Researcher: The target is FAD-dependent thymidylate synthase from Oceanithermus sp.

Target sequence: ALGVAREQARSVLPVGIYTEFYWKQDLHNLLHFLRLRLDHHAQAEIRAYARAVAEFVKARVPLVWRSFEEHVLNARTLSASELAALARLVDREAYAEALGQAGLSKSRVREALEKLFGEA

Starting minibinder: MDDDDDDFEIEIVRRYEDEDGKEESWYFKITDPNGKLVHRMQASFGYEDGRIVVIFRIYRRRQ

Folding the sequences together gives this model.
């Protein structure tokens, strides 16, 4: 089972100075952990650990990772006052065109317009 | 953002594939700002009850 994972490190590392942990998570919970621990406010050691985990996740499930980046890591929440100010300043048609040029589908463009300008 | 992100270094030491040619496990080393190894980590994918799970074995240096 672990024959592929065999590590020469056992021959060079004293066992007595390391503590072993076993950690299992489904993908949903793992992404929640990454959201919290990739944050700049996380302690640097914990964030480095999270970055290592993130590299594995990126490689294994790249489409899930891209969605996570788009909708969680690189997303920001705006307050009602911030949205109202933007709605006053932003040209609806120019915004829709810019979102399409950024690669959003028509349905995502419609949702973005509804968030900023509309009620439903 | 800048200085804290450079304090620890991550190295992907090796990747192993299963018999079907799929990547199964990755090994990492994480070193502290003084260059000392503080974590060794093995990461792999598993499948339980219709869900993908990620399994880690973590070797943390005692303080």
């Amino acid at each position: 089972a672990l024959g592929v994972a065999r590590e020469q490190a056992r021959s060079v590392l004293p066992v007595g100075i390391y503590t072993e942990f076993y950690w299992k998570q489904d993908l949903h919970n793992l992404l929640h952990f990454l959201r919290l621990r990739l944050d700049h406010h996380a302690q640097a050691e914990i964030r480095a650990y999270a970055r290592a985990v993130a590299e594995f996740v990126k490689a294994r499930v790249p489409l899930v990772w891209r969605s996570f980046e788009e909708h969680v890591l690189n997303a920001r929440t705006l307050s009602a006052s911030e949205l109202a100010a933007l709605a006053r300043l932003v040209d609806r048609e120019a915004y829709a065109e810019a979102l399409g040029q950024a690669g959003l589908s028509k349905s995502r463009v419609r949702e973005a317009l509804e968030k900023l300008f509309g009620e439903a | 953002m800048d200085d804290d992100d450079d304090d620890f270094e991550i190295e992907i030491v090796r990747r192993y594939e299963d018999e079907d040619g799929k990547e199964e496990s990755w090994y990492f080393k994480i070193t502290d700002p003084n260059g000392k190894l503080v974590h060794r980590m093995q990461a792999s994918f598993g499948y339980e009850d219709g869900r993908i799970v990620v399994i880690f074995r973590i070797y943390r240096r005692r303080q």

Modeller: Every structure and outcome here is a prediction, and none draws on binding measurements.

Researcher: What does D5E do in the binder's opening loop?

Modeller: It is predicted to be neutral, so the starting sequence remains the working design. D5 forms a salt bridge with target R47, whereas the longer glutamate hydrogen-bonds through its backbone to target R51.

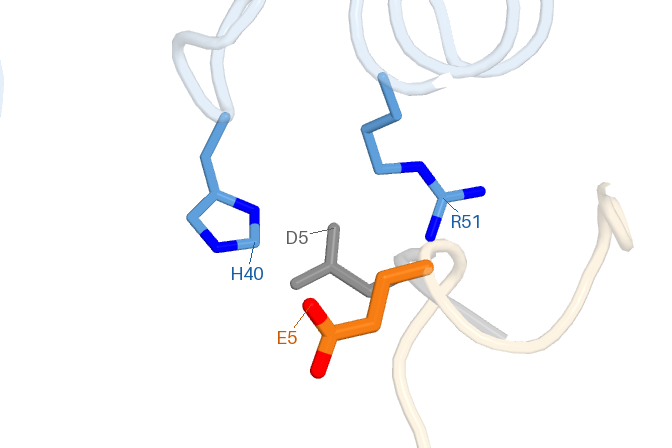
D5E beside target H40 and R51, with the old binder laid onto the new pose, old side chain gray, new orange and target residues blue. In every panel, a dashed line is a polar contact in that particular model; some don't hold up in repeat predictions, and the text doesn't count them.

Researcher: What about I58T, in the binder's fourth strand?

Modeller: The modelled interface improves greatly, and this becomes the working design. Threonine keeps isoleucine's backbone pairing with target F21 and its packing against target F21 and Y49, while adding a hydrogen bond to that tyrosine. A small, branched side chain with a hydroxyl probably suits a site that is both aromatic and polar. Binder V38 and Y59 also gain contacts, with target E45 and L13 respectively.

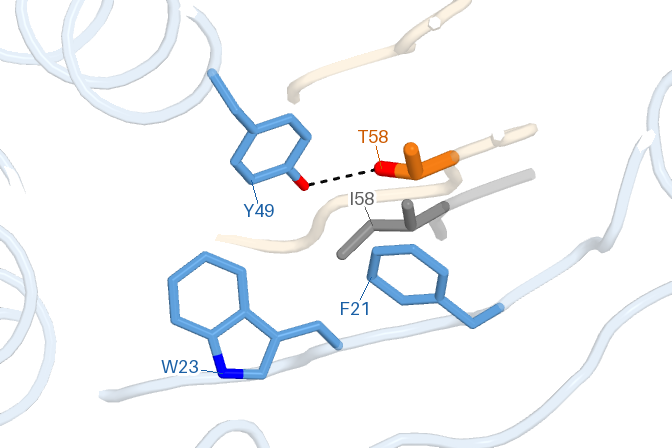
I58T with target F21, W23 and Y49.

Researcher: How does a mutant with D6E, Q42R, E48K and R62A fare?

Modeller: It ranks lower and is set aside. Binder position 6 loses its salt bridge to target R51, and E48K turns attraction to target K24 into a pairing of like charges. Alanine at 62 keeps the backbone bond to target I17 but gives up arginine's packing and its hydrogen bond to target T19. Position 42 has no stable contact either way. The charge reversal is a plausible cause, but is not isolated.

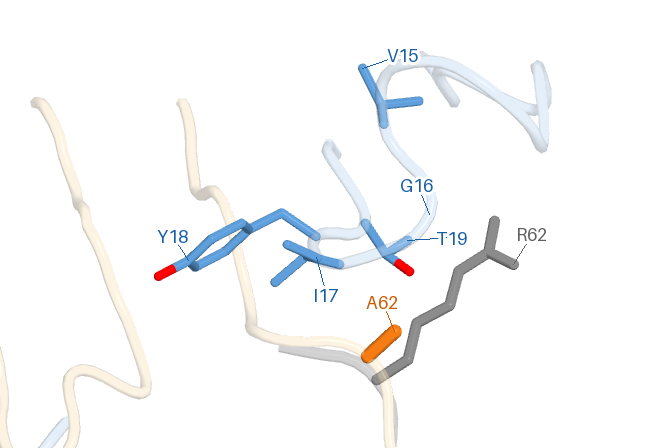
R62A with target V15, G16, I17, Y18 and T19.

Researcher: And E24R, Y27F, R61N and Q63H together?

Modeller: Predicted binding is weaker, so these are dropped. Binder E24, in the second strand, has a salt bridge to target R60, which arginine cannot form. Asparagine at 61 loses the packing on target I17 and Y18 and a hydrogen bond to the latter. Binder positions 27 and 63 have no lasting contacts, so the other losses are likelier explanations.

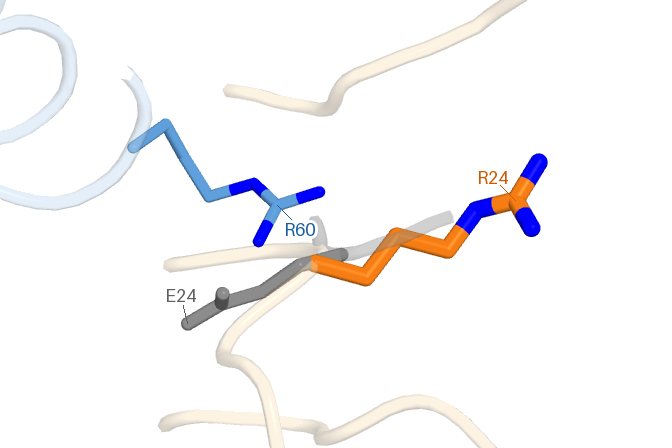
E24R with target R60.

Researcher: What happens with D2E, F28I, R51I and F56W?

Modeller: The modelled interface deteriorates, and the working design stands. Binder F56 pairs its backbone with target W23 and packs against target W23, L30 and V53. Tryptophan loses all this as the pose shifts, perhaps because it is too bulky. R51I also removes a salt bridge to target D26, F28I loses touch with target F56, and D2E gives up a faint contact with target R47.

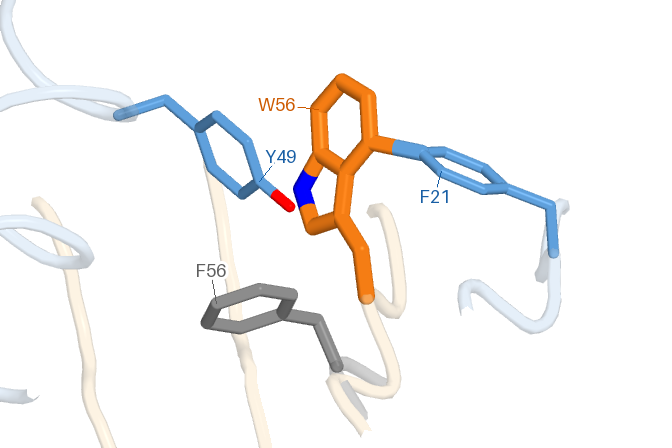
F56W with target F21 and Y49, the old binder laid onto the new pose.

Researcher: How about E24F, V53M, I55T and F56I?

Modeller: This mutant ranks higher, and all four mutations enter the working design. Phenylalanine at 24 trades the salt bridge for packing along target F56, A59 and R60. Methionine at 53 extends its reach to target D26, while threonine at 55 keeps target Y22 but releases target K24. Isoleucine at 56 preserves the backbone pairing and the packing on target W23 and V53, so an aromatic ring appears unnecessary there. No single mutation can take the credit.

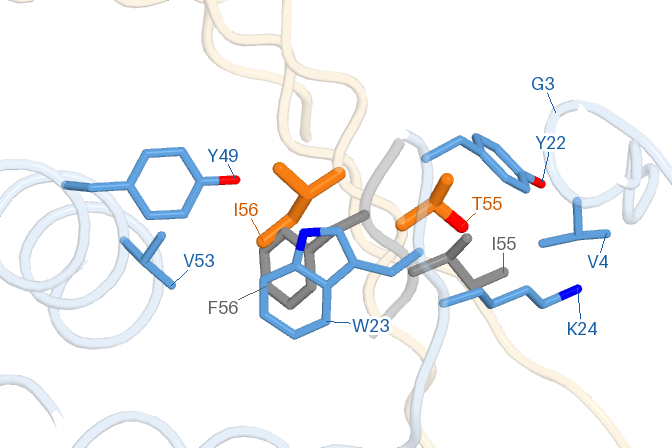
F56I and I55T with target residues including Y22, W23, K24, Y49 and V53.

Researcher: What do I10M and I52M do?

Modeller: The ranking is essentially unchanged, and neither is kept. In the binder's first strand, M10 still touches target A52 but exchanges target A48 and R51 for E55. Binder M52 retains the backbone bond and packing with target L27 and reaches target V61. The flexible methionines seem to redistribute packing without net gain.

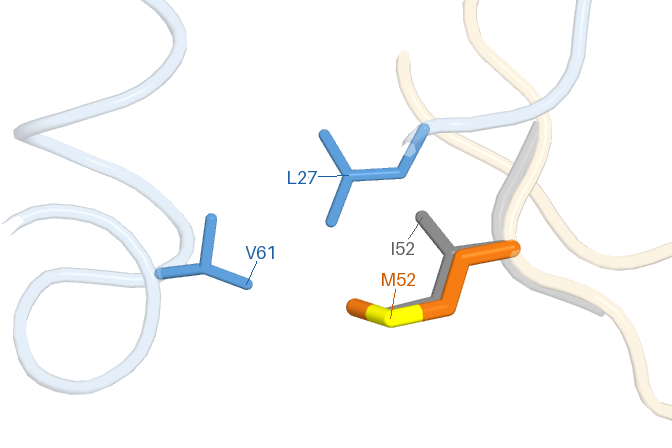
I52M with target L27 and V61.

Researcher: Suppose the mutations are F28M, T58L, R60Y and R62P?

Modeller: The set is predicted to be deleterious and is discarded. Leucine at 58 still packs on target F21 and Y49 but cannot hydrogen-bond to the tyrosine, which fits the earlier advantage of threonine. However, binder M28 also loses target F56, and binder P62, lacking an amide hydrogen, loses the backbone bond to target I17. Tyrosine at 60 preserves the backbone pairing with target T19.

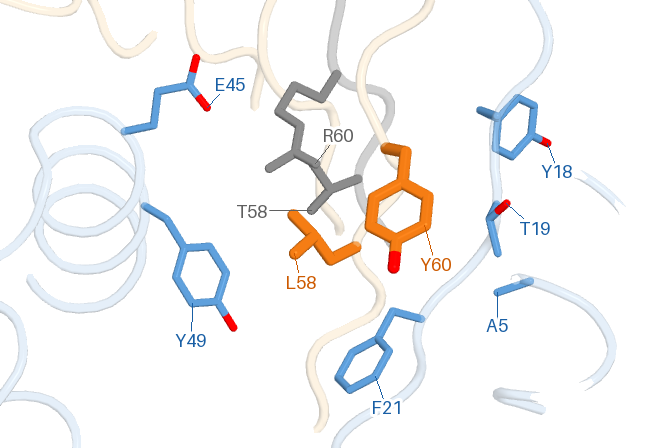
T58L and R60Y with target residues including T19, F21, E45 and Y49.

Researcher: What about H39Y and A43P, both in the binder's third strand?

Modeller: Predicted binding is stronger, and both join the working design. Their own contacts hardly explain it: tyrosine, like histidine, hydrogen-bonds to target E45 and packs on target E45 and Y49, while proline, like alanine, rests against target F56. Elsewhere, binder R57 gains a salt bridge to target E20, and the backbones of binder E23 and V54 gain hydrogen bonds to target R60 and Q25 respectively. Binder F24 loses its packing. The benefit may come from a subtle reseating of the sheet.

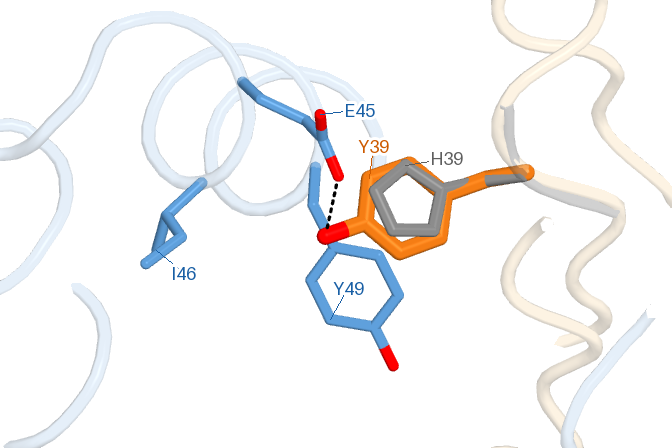
H39Y with target E45, I46 and Y49, the old binder laid onto the new pose.

Researcher: How do D5Q, F8Y, Y39F and Y59R compare?

Modeller: They rank about level with the working design, which stays. Binder Q5 loses the salt bridge to target R47, and binder Y8 covers target A44, E45 and A48 just as phenylalanine does. Binder F39 keeps its packing without the hydrogen bond to target E45, while binder R59 gains a salt bridge to target E20. The lost bonds may be dispensable, or gains may offset them.

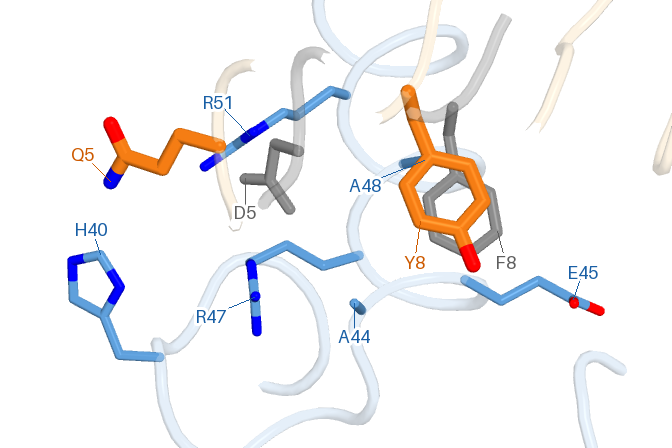
F8Y and D5Q with target H40, A44, E45, R47, A48 and R51.

Researcher: And Y59R alone?

Modeller: It is predicted to be neutral and is not adopted. Arginine packs on target Y18 and E20 as tyrosine does, and adds a salt bridge to the glutamate. Binder R57 already pairs with that residue in the working design, so another positive charge may add little.

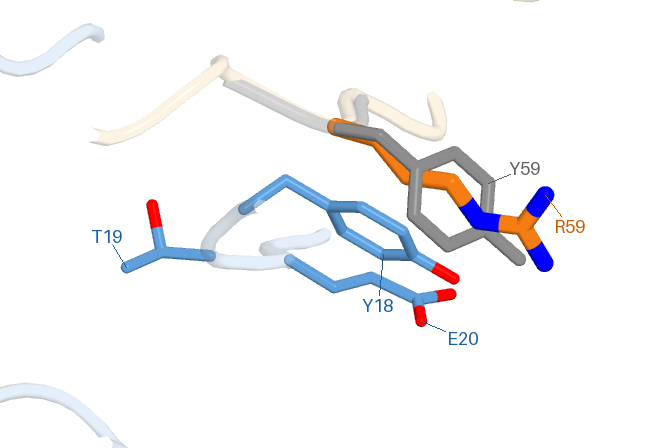
Y59R with target Y18, T19 and E20, the old binder laid onto the new pose.

Researcher: What comes of F45M with R62P?

Modeller: Predicted binding holds steady, and the working design is retained. Methionine at 45 covers the same target residues as phenylalanine: F56, R60 and V61. Proline in the binder's tail loses hydrogen bonds to target G16 and I17 but still packs on target I17 and Y18. This suggests R62P alone does not explain the earlier decline that included it.

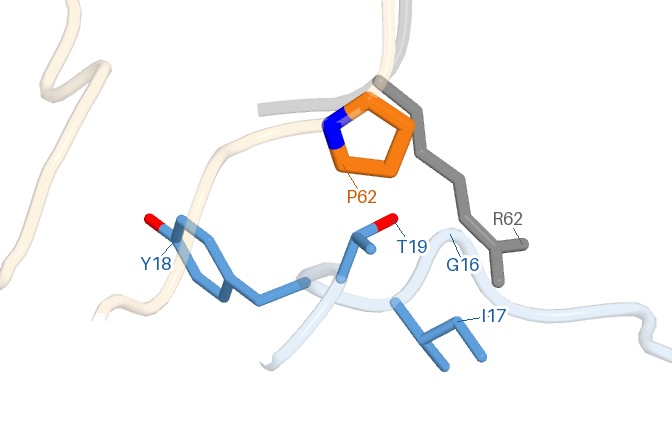
R62P with target G16, I17, Y18 and T19.

Researcher: Does M41L make a difference?

Modeller: The modelled interface is about the same, so methionine stays. Both side chains pack from the binder's third strand against target Y49 and A52. A medium-sized hydrophobic residue appears sufficient.

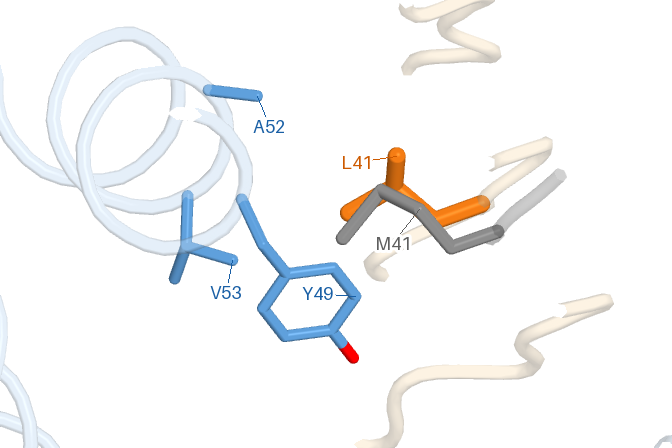
M41L with target Y49, A52 and V53.

Researcher: What about R14V, I30V, V38I and Y59D?

Modeller: Together they are predicted to be neutral, and none is carried forward. Binder position 14 has no persistent contact, the shorter V30 only grazes target A48 and A52, and binder I38 gains packing on target E45. Aspartate at 59 loses tyrosine's packing and sits near the like charge of target E20. With arginine also tolerated, that position seems fairly indifferent to charge.

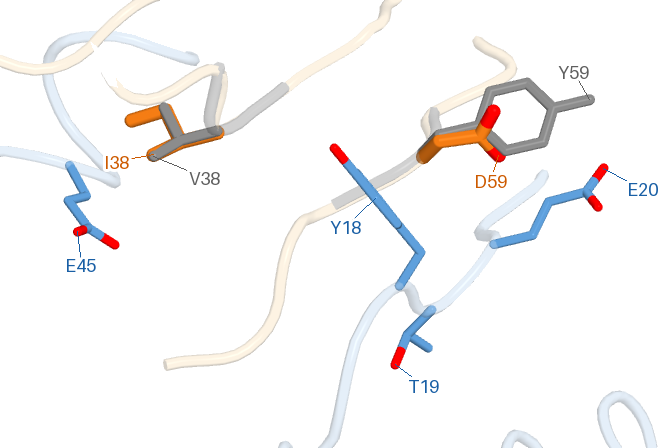
Y59D and V38I with target Y18, T19, E20 and E45, the old binder laid onto the new pose.

Researcher: How does P43W with R57Y turn out?

Modeller: It ranks far lower and is rejected. Tryptophan at 43 touches target V53 as well as F56, while tyrosine at 57 exchanges the salt bridge to target E20 for packing on target Y22. Binder V54 also loses a backbone hydrogen bond to target Q25. A large ring where alanine and proline fit may disturb the strand pairing, though the lost charge could contribute too.

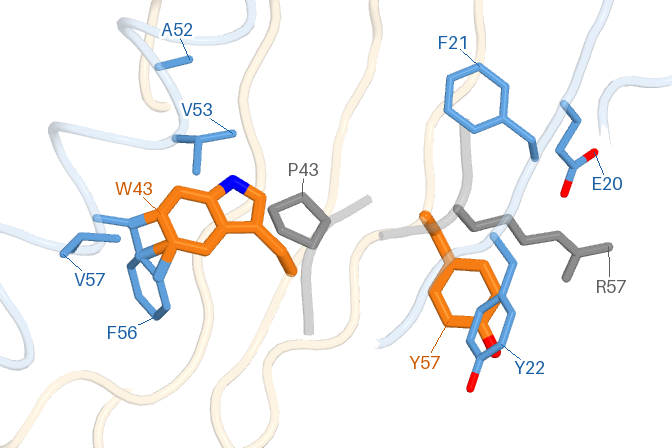
R57Y and P43W with target residues including E20, Y22, V53 and F56.

Researcher: And M41E with R61W?

Modeller: The modelled interface deteriorates, so both are left out. Tryptophan at 61 broadens its contact from target Y18 to the whole V15 to Y18 stretch. Glutamate at 41, however, loses target A52, and binder T58 loses its hydrogen bond and packing with target Y49. A charge in this hydrophobic patch is the likelier cause, although the mutations are not separated.

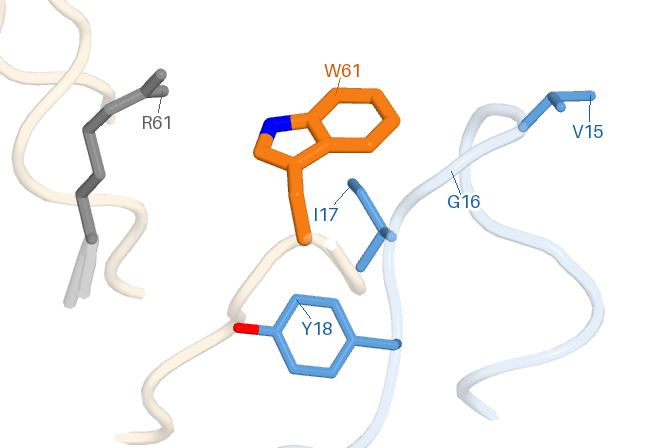
R61W with target V15, G16, I17 and Y18, the old binder laid onto the new pose.

Researcher: What is the effect of D6A?

Modeller: The ranking barely moves, and the mutation is not kept. In the working design, this loop aspartate only brushes target R51, so alanine, with no steady contact, gives up little.

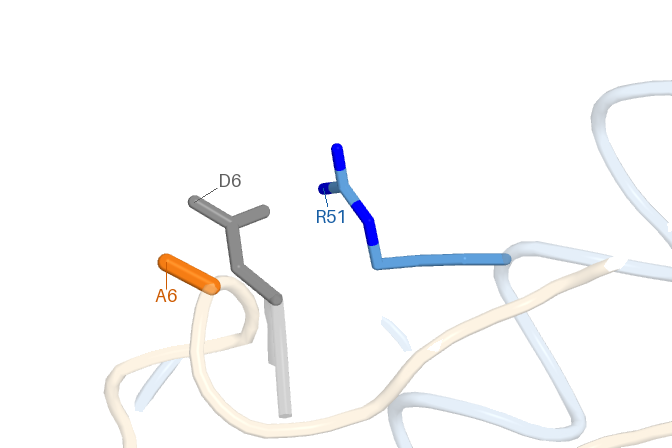
D6A with target R51.

Researcher: Which design is best overall?

Modeller: The one carrying E24F, H39Y, A43P, V53M, I55T, F56I and I58T. It ranks far higher than the start, with a confidently predicted interface.

Final sequence: MDDDDDDFEIEIVRRYEDEDGKEFSWYFKITDPNGKLVYRMQPSFGYEDGRIMVTIRTYRRRQ

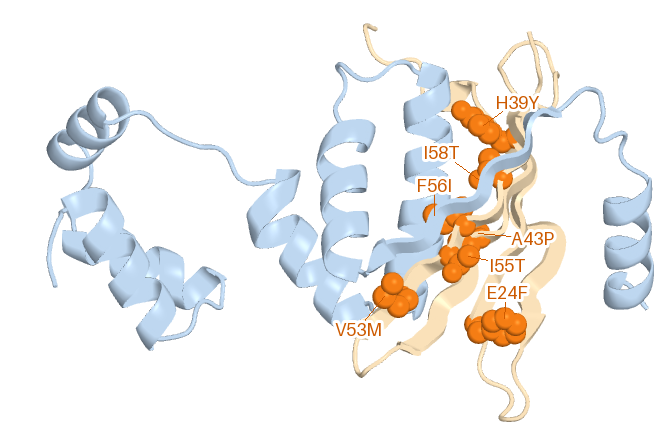
The final complex, target pale blue and binder pale orange, with side chains that differ from the start as orange spheres.

Researcher: What does this target want from a binder?

Modeller: The predictions favor a strand that pairs with the target's own, through binder positions 52, 54, 56, 58 and 60, along target L27 to T19. The clearest preference is threonine at 58, which both packs against and hydrogen-bonds to target Y49. Isoleucine fits at 56, against target W23 and V53.

They also favor a largely hydrophobic face over the target helix from A44 to R60, supplied by binder F8, I10, W26, F28, I30, Y39, M41, P43 and F45. Position 41 takes methionine or leucine, and 43 seems to need a small residue. Around this core, binder E48, R51 and R57 complement target K24, D26 and E20 respectively, while binder positions 5, 6 and 59 look tolerant.

The mutations to avoid, inferred from combined mutants, are tryptophan at 43 or 56, a negative charge at 41, loss of the hydroxyl at 58, and positive charges at 24 or 48, facing target R60 and K24.